# Substitutions in a minibinder against a PadR family regulator

The target is a PadR family transcriptional regulator from Geodermatophilaceae.

Target sequence: MDTTQLLKGVLDLAVLAVLDGADGYGYDVVRRLRAGGLEDVGDASVYGTLRRLYSAGHLTSYVVPSVEGPHRKYYGLNASGRAQLETSTKTWSGFADTMAALLAGQVAA

Starting binder sequence: SRKAEVLEALRDRMEELYELAGGDERLVRFYEEIEELAKDVEDSDLDDFLEEAMYGLDDMHRAIKAEQ

This is the structural model for those sequences.
Amino acid sequence: MDTTQLLKGVLDLAVLAVLDGADGYGYDVVRRLRAGGLEDVGDASVYGTLRRLYSAGHLTSYVVPSVEGPHRKYYGLNASGRAQLETSTKTWSGFADTMAALLAGQVAA
Amino acid sequence: SRKAEVLEALRDRMEELYELAGGDERLVRFYEEIEELAKDVEDSDLDDFLEEAMYGLDDMHRAIKAEQ
């Protein structure tokens, strides 16, 4: 199982975490995910995740005009998005602890 | 069909940006991933899907140009 398949289960959380640090436009989020270590994240998957999170009411969006090129659409967390990040972080931490314990037991045995 | 029209518009934009960017394959891969995602998009969502994907292509093109 490669990193891309692992990412399918947690991409929402990763995108929420990136946006908690600062608002960002789609490709900016892609770059930040990759800089954070998710080097195999698909560009279109990030855009699909942003659309899903926005539709679920977790994000705001706004367009920044540009004099030299196409406008940019930025996303940011609203209060619902910050609450979702908090909840999902706790769920992930519990899952990660469980997996670490299982893997340590498997390797030690 | 509307989905075919949406994908054709996105392909055309990708090809335009591909030429402007000097042939960067990231734009081709983005379109291919969008085409796969489109399979699960409801007809009522296609206009929003098109808008978001167009922003994505433009964002990627600007990022590529900034690296050059």

All structures and changes in binding described here were computed by a model that scores predicted interfaces, and none was measured.

## Ile34Ala

The Ile34Ala mutant scored far above the starting design. Ile34, in the binder's second helix, had rested against target Ala44, which the alanine only grazed. Meanwhile, binder Glu33 gained hydrogen bonds to the backbone and side chain of target Ser45, and binder Asp59 gained packing against target Tyr47. Removing a bulky, branched side chain probably let the binder settle more closely. This mutant became the parent sequence.

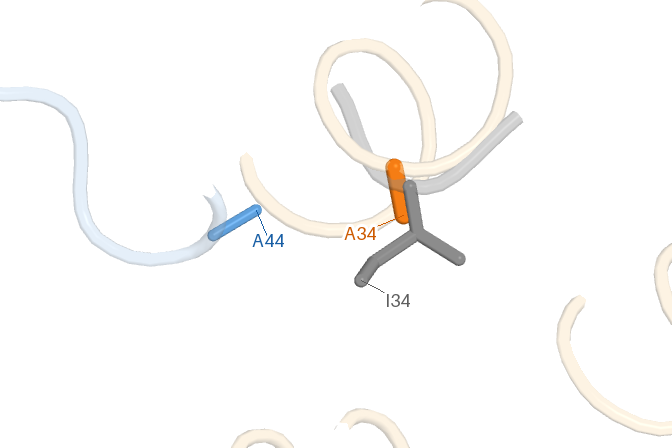
Ile34Ala beside target Ala44, with the old side chain in gray, the new one in orange and the target in blue. Only one of the repeated predictions is pictured each time, with dashes for its possible hydrogen bonds; only those that persist from model to model count as bonds in the text.

## Leu37Tyr

Tyrosine at position 37 of the second helix scored far below the parent sequence. The leucine had touched target Ala44, whereas the tyrosine lay against target Ser45 and Gly48 and hydrogen-bonded to target Arg52. Binder Glu33 lost its packing against Ala44 and its bonds to Ser45, suggesting that the large ring disturbed a more valuable neighbor.

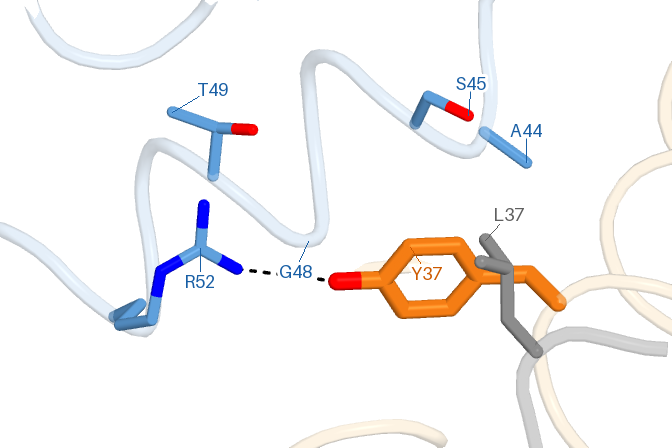
Leu37Tyr with target Ala44, Ser45, Gly48, Thr49 and Arg52.

## Glu33Tyr

This mutant also scored far below the parent sequence. From the second helix, Glu33 had hydrogen-bonded to the target backbone at Asp43, Ala44 and Ser45, and to the Ser45 hydroxyl. A carboxylate suits the exposed amide groups at the start of a helix, an arrangement tyrosine is unlikely to reproduce. The mutant could not be placed reliably on the target, so its contacts are unknown.

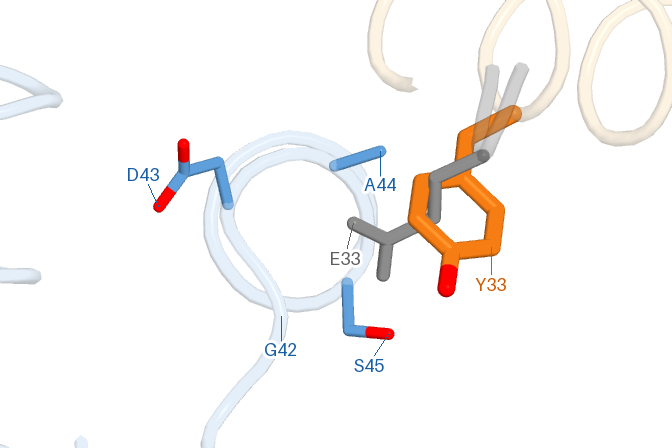
Glu33Tyr with target Gly42, Asp43, Ala44 and Ser45.

## Asp45Tyr

Replacing Asp45, in the binder's third helix, with tyrosine put the score far below that of the parent sequence. The aspartate had made marginal contact with target Arg51, and the tyrosine merely brushed target Arg51 and Ser55. Binder Asp59 also lost its packing against target Tyr25. The substitution may have sacrificed an attraction to the arginine without finding a surface for the ring.

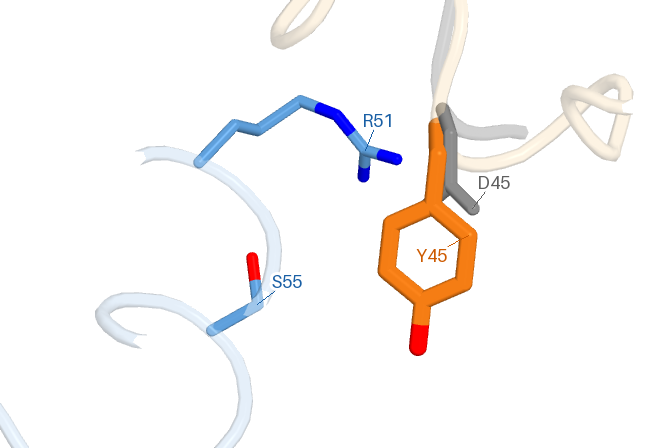
Asp45Tyr with target Arg51 and Ser55.

## Glu52Gln

The Glu52Gln mutant scored below the parent sequence. This third-helix glutamate had formed a salt bridge with target Lys73 and a hydrogen bond with target Tyr75. Glutamine kept the hydrogen bond and lay against target Tyr47 and Arg51, but no longer engaged Lys73. Because the two side chains are nearly the same size, the missing charge is the likely cause.

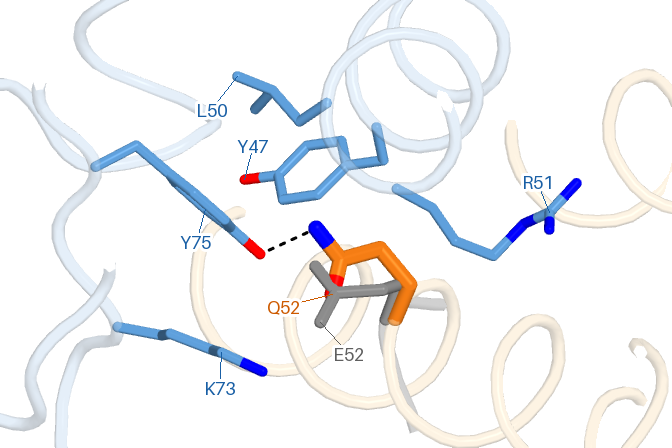
Glu52Gln with target Tyr47, Leu50, Arg51, Lys73 and Tyr75.

## Asp59Val

With valine at position 59 of the third helix, the binder scored far below the parent sequence. Asp59 had nestled against target Tyr25 and Tyr47 and hydrogen-bonded to the latter. A valine side chain cannot accept a bond from a tyrosine hydroxyl, which may partly explain why no dependable binding arrangement emerged.

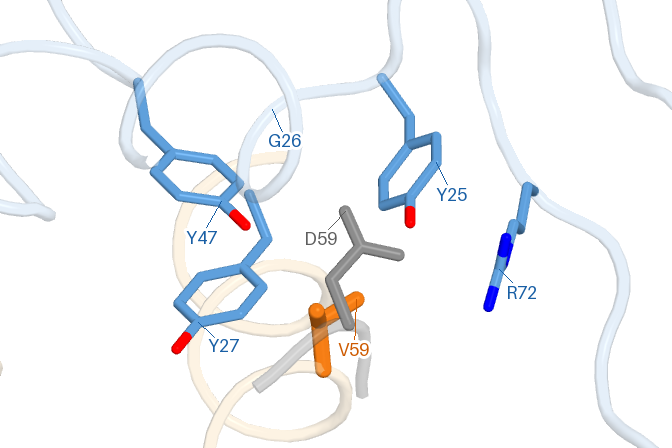
Asp59Val with target Tyr25, Gly26, Tyr27, Tyr47 and Arg72.

## Ala34Glu

Glutamate at position 34 scored far below the parent sequence. Where alanine had grazed target Ala44, the glutamate formed a salt bridge with target Arg51. Other contacts appeared, including a salt bridge from binder Arg26 to target Asp43. However, binder Phe30 lost its packing against target Asp43 and Ala44, as did binder Glu33 against target Gly42. The binder appears to have shifted into a less favorable position.

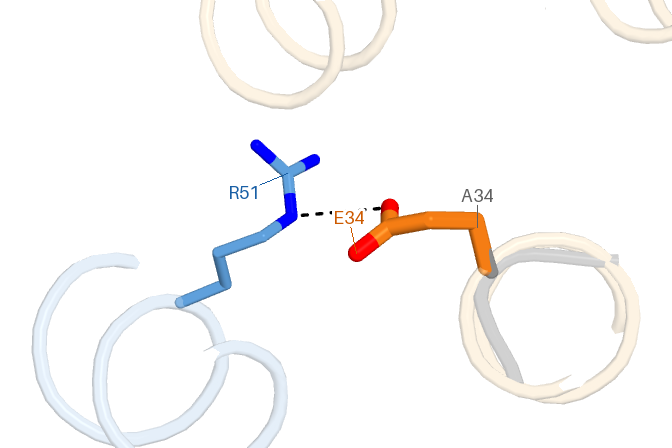
Ala34Glu with target Arg51, the old binder superimposed on the new pose.

## Arg26Phe

The score for Arg26Phe fell far below that of the parent sequence. In the second helix, Arg26 had scarcely reached target Tyr27. Phenylalanine packed against target Tyr27 and Asp43, and binder Met60 also gained contact with Tyr27. These added contacts do not explain the decline, although losing a positive charge near Asp43 may have contributed.

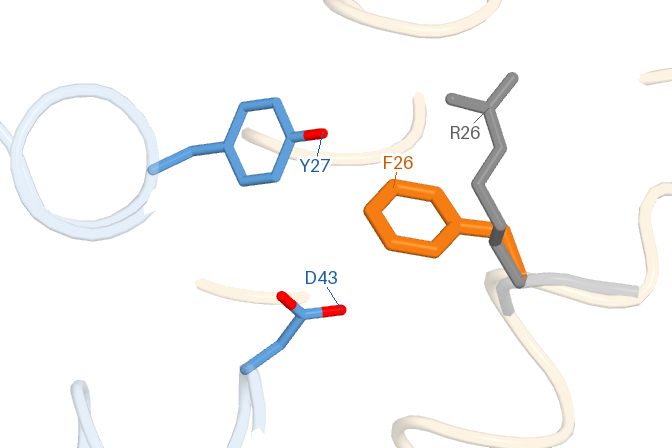
Arg26Phe with target Tyr27 and Asp43.

## Asp59Asn

Asparagine at position 59 scored far below the parent sequence. It retained the contact with target Tyr25 and the hydrogen bond to target Tyr47, but no longer packed against Tyr47. Elsewhere, binder Glu52 lost packing against target Lys73, while binder Asp45 gained a salt bridge with target Arg51. So large a penalty for a similar shape suggests that the charge at position 59 mattered, perhaps by strengthening the hydrogen bond.

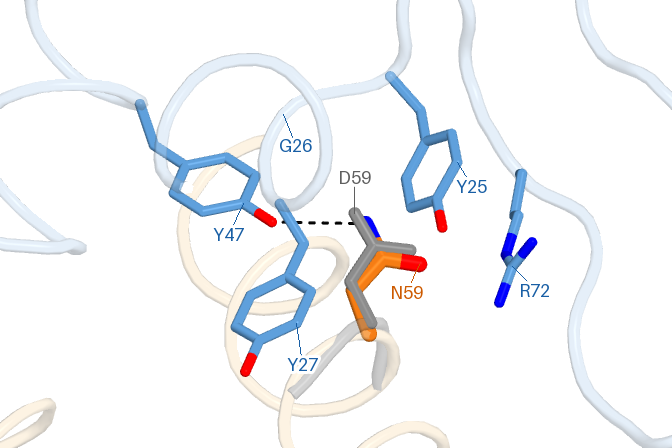
Asp59Asn with target Tyr25, Gly26, Tyr27, Tyr47 and Arg72.

## Glu33Gln

The Glu33Gln mutant scored below the parent sequence. Glutamine preserved the packing against target Gly42 and Ala44 and the backbone hydrogen bonds to target Asp43 and Ala44, but lost the bonds to target Ser45. An amide exchanges an accepting oxygen for a donor group, so it could probably satisfy only part of this site.

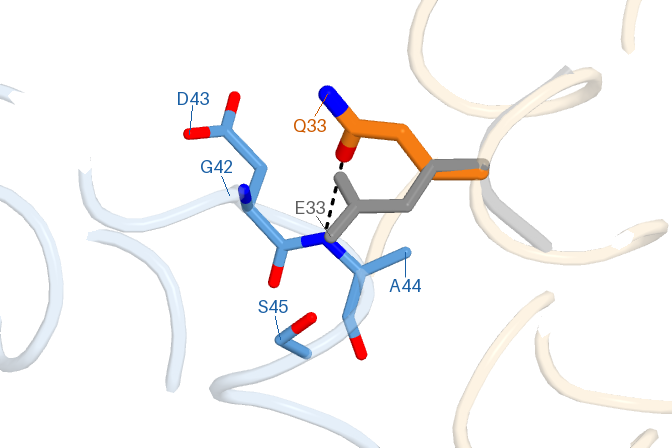
Glu33Gln with target Gly42, Asp43, Ala44 and Ser45.

## Val41Glu

Val41Glu scored about level with the parent sequence and was not carried forward. Val41, in a binder loop, had made no consistent contact with the target. Glutamate formed a salt bridge with target Arg51, and binder Glu52 gained packing against target Tyr47. However, target Lys73 lost its salt bridge with binder Glu51 and its packing with Glu52. The gains and losses may have cancelled.

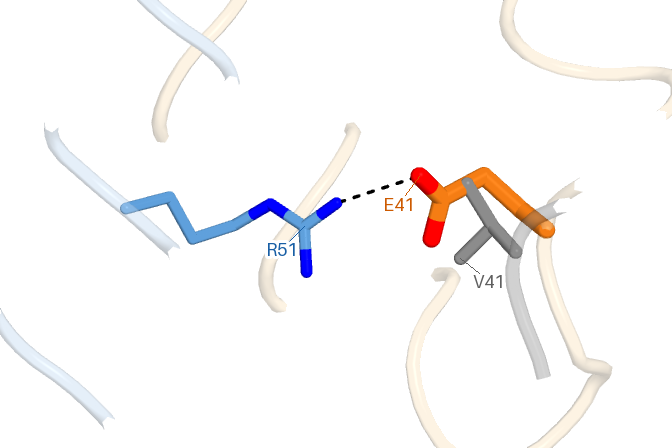
Val41Glu with target Arg51.

## Asp59Ile

Isoleucine at position 59 left the binder scoring far below the parent sequence. As with valine, the modelled complex was too uncertain to interpret. A larger hydrophobic group apparently could not replace the charged hydrogen-bond partner that aspartate had offered target Tyr47, even with aromatic rings nearby.

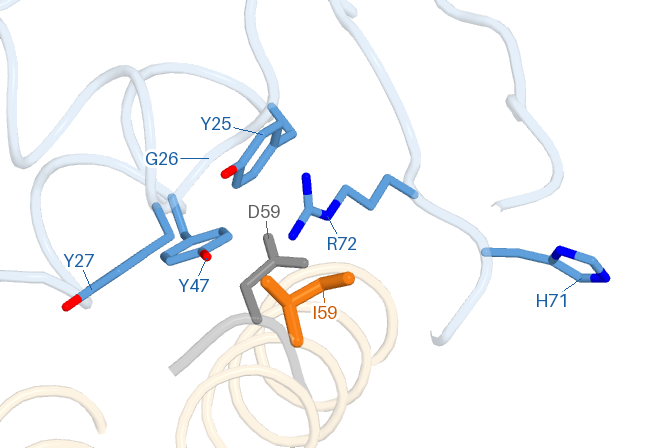
Asp59Ile with target Tyr25, Gly26, Tyr27, Tyr47, His71 and Arg72.

## Asp45Glu

The Asp45Glu mutant scored above the parent sequence. Aspartate had only just reached target Arg51, whereas glutamate formed a salt bridge with it. The extra methylene group probably brought the same charge within better range and, unlike Val41Glu, the substitution cost no contacts elsewhere. The parent sequence became Ile34Ala+Asp45Glu.

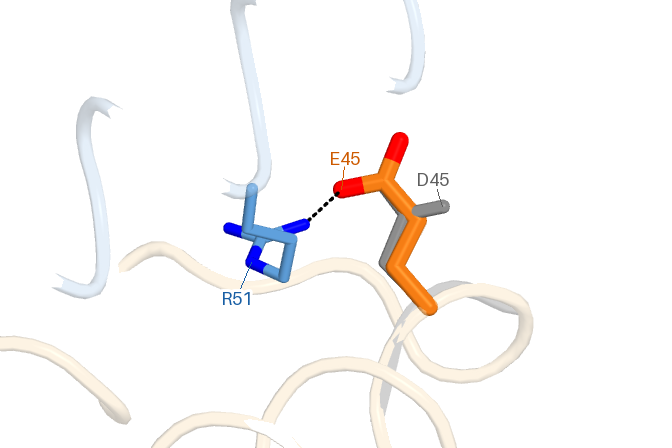
Asp45Glu with target Arg51.

## Ala63Trp

Tryptophan at position 63, late in the third helix, scored far below the parent sequence. Alanine had sat against target Tyr27. Tryptophan kept that contact, reached target Arg31 and hydrogen-bonded to target Tyr25. The contacts alone do not account for the result, but the large ring may have been difficult to accommodate where a methyl group had sufficed.

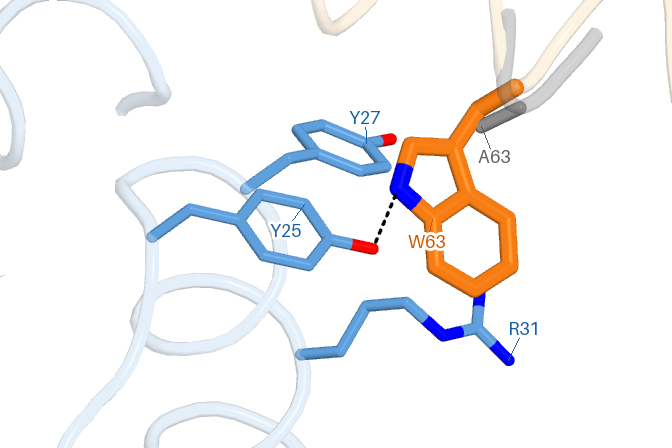
Ala63Trp with target Tyr25, Tyr27 and Arg31.

## Phe30Ala

Shortening Phe30 to alanine dropped the score far below that of the parent sequence. From the second helix, the phenyl ring had covered target Asp43, Ala44 and Tyr47. Without it, the model found no convincing placement for the binder. The ring probably supplied a central packing surface that a methyl group could not span.

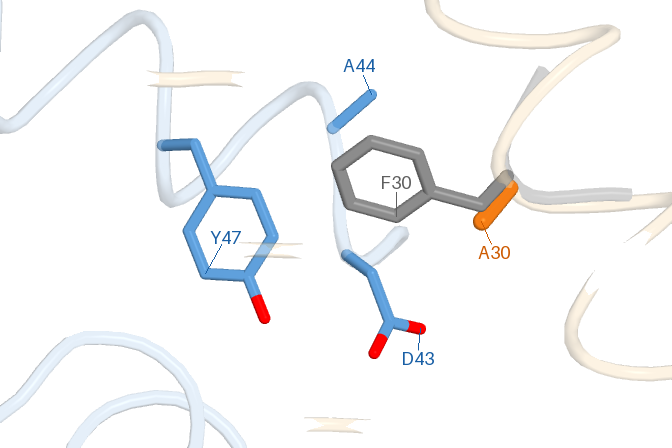
Phe30Ala with target Asp43, Ala44 and Tyr47.

## Glu33Pro

The Glu33Pro mutant scored far below the parent sequence, and its position on the target was uncertain. Proline removed the carboxylate that had bonded to target Asp43, Ala44 and Ser45. Because it lacks a backbone amide hydrogen, it may also have distorted the binder's second helix.

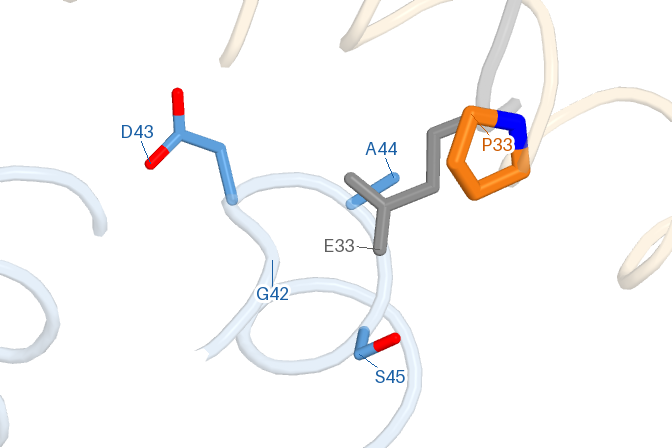
Glu33Pro with target Gly42, Asp43, Ala44 and Ser45.

## Ala53Met

Methionine at position 53 lifted the score above that of the parent sequence. Ala53, in the third helix, had made no persistent target contact, but methionine reached target Ala44 and Tyr47. Binder Glu33 gained packing against target Ser45, while binder Glu51 lost its salt bridge with target Lys73. The flexible, nonpolar chain probably filled spare room on the surface also used by binder Phe30. The parent sequence became Ile34Ala+Asp45Glu+Ala53Met.

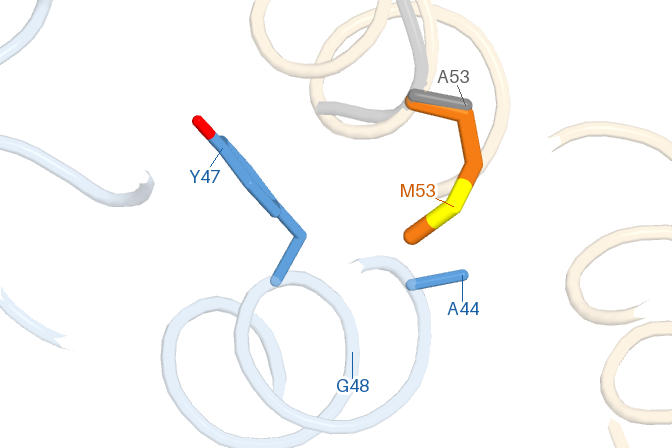
Ala53Met with target Ala44, Tyr47 and Gly48.

## Ala34Glu in a different background

Repeated alongside Glu45 and Met53, Ala34Glu scored below the parent sequence. This time the glutamate formed no salt bridge and, like alanine, only skimmed target Ala44. Binder Glu33 lost its hydrogen bonds and packing with target Ser45. Those bonds had also been absent with Ile34, supporting the inference that a small residue here helps its neighbor seat properly.

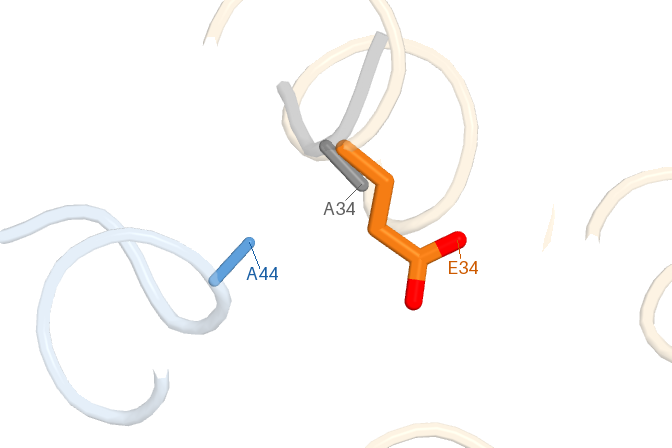
Ala34Glu with target Ala44.

## Arg62Ala

Arg62Ala scored roughly the same as the parent sequence, which was retained. In the third helix, Arg62 had hydrogen-bonded to the backbone of target Pro70, but had also lain against the positively charged target Arg72. Alanine simply packed against Pro70. Relief of charge repulsion may have offset the lost hydrogen bond.

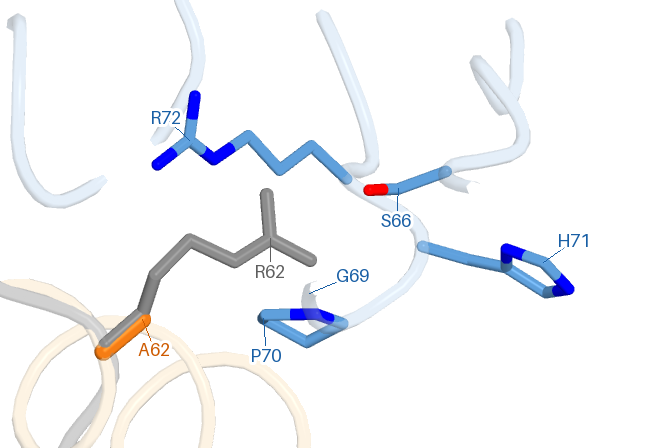
Arg62Ala with target Ser66, Gly69, Pro70, His71 and Arg72.

## Ile34Ala+Asp45Glu+Ala53Met

The best design of the series carried these three substitutions. It scored far above the starting design, and its interface was predicted with confidence.

Final binder sequence: SRKAEVLEALRDRMEELYELAGGDERLVRFYEEAEELAKDVEDSELDDFLEEMMYGLDDMHRAIKAEQ

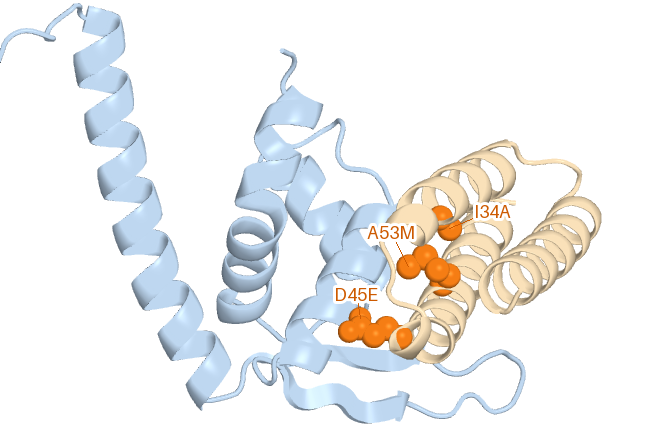
The whole final complex, with the target in pale blue, the binder in pale orange and the side chains that differ from the start as orange spheres.

Around target Asp43, Ala44, Ser45 and Tyr47, the predictions favor close packing combined with precise hydrogen bonding. On the binder, this means an aromatic ring at position 30, glutamate at 33 and a long nonpolar side chain such as methionine at 53. Their neighbors should leave room, with alanine preferred at 34 and leucine preferred to tyrosine at 37.

Along the binder's third helix, the predictions favor three acidic residues: Glu45 for target Arg51, Glu52 for target Lys73 and Tyr75, and Asp59 for target Tyr25 and Tyr47. Binder position 62 appears less demanding, accepting either arginine or alanine.

For predicted binding, the changes to avoid in the binder are neutralizing positions 33, 52 or 59, removing the ring at 30, enlarging 34, and placing bulky aromatics at 26, 37, 45 or 63. Extra contacts were not enough in themselves, and the favored substitutions all preserved the interactions of binder Phe30, Glu33 and Asp59.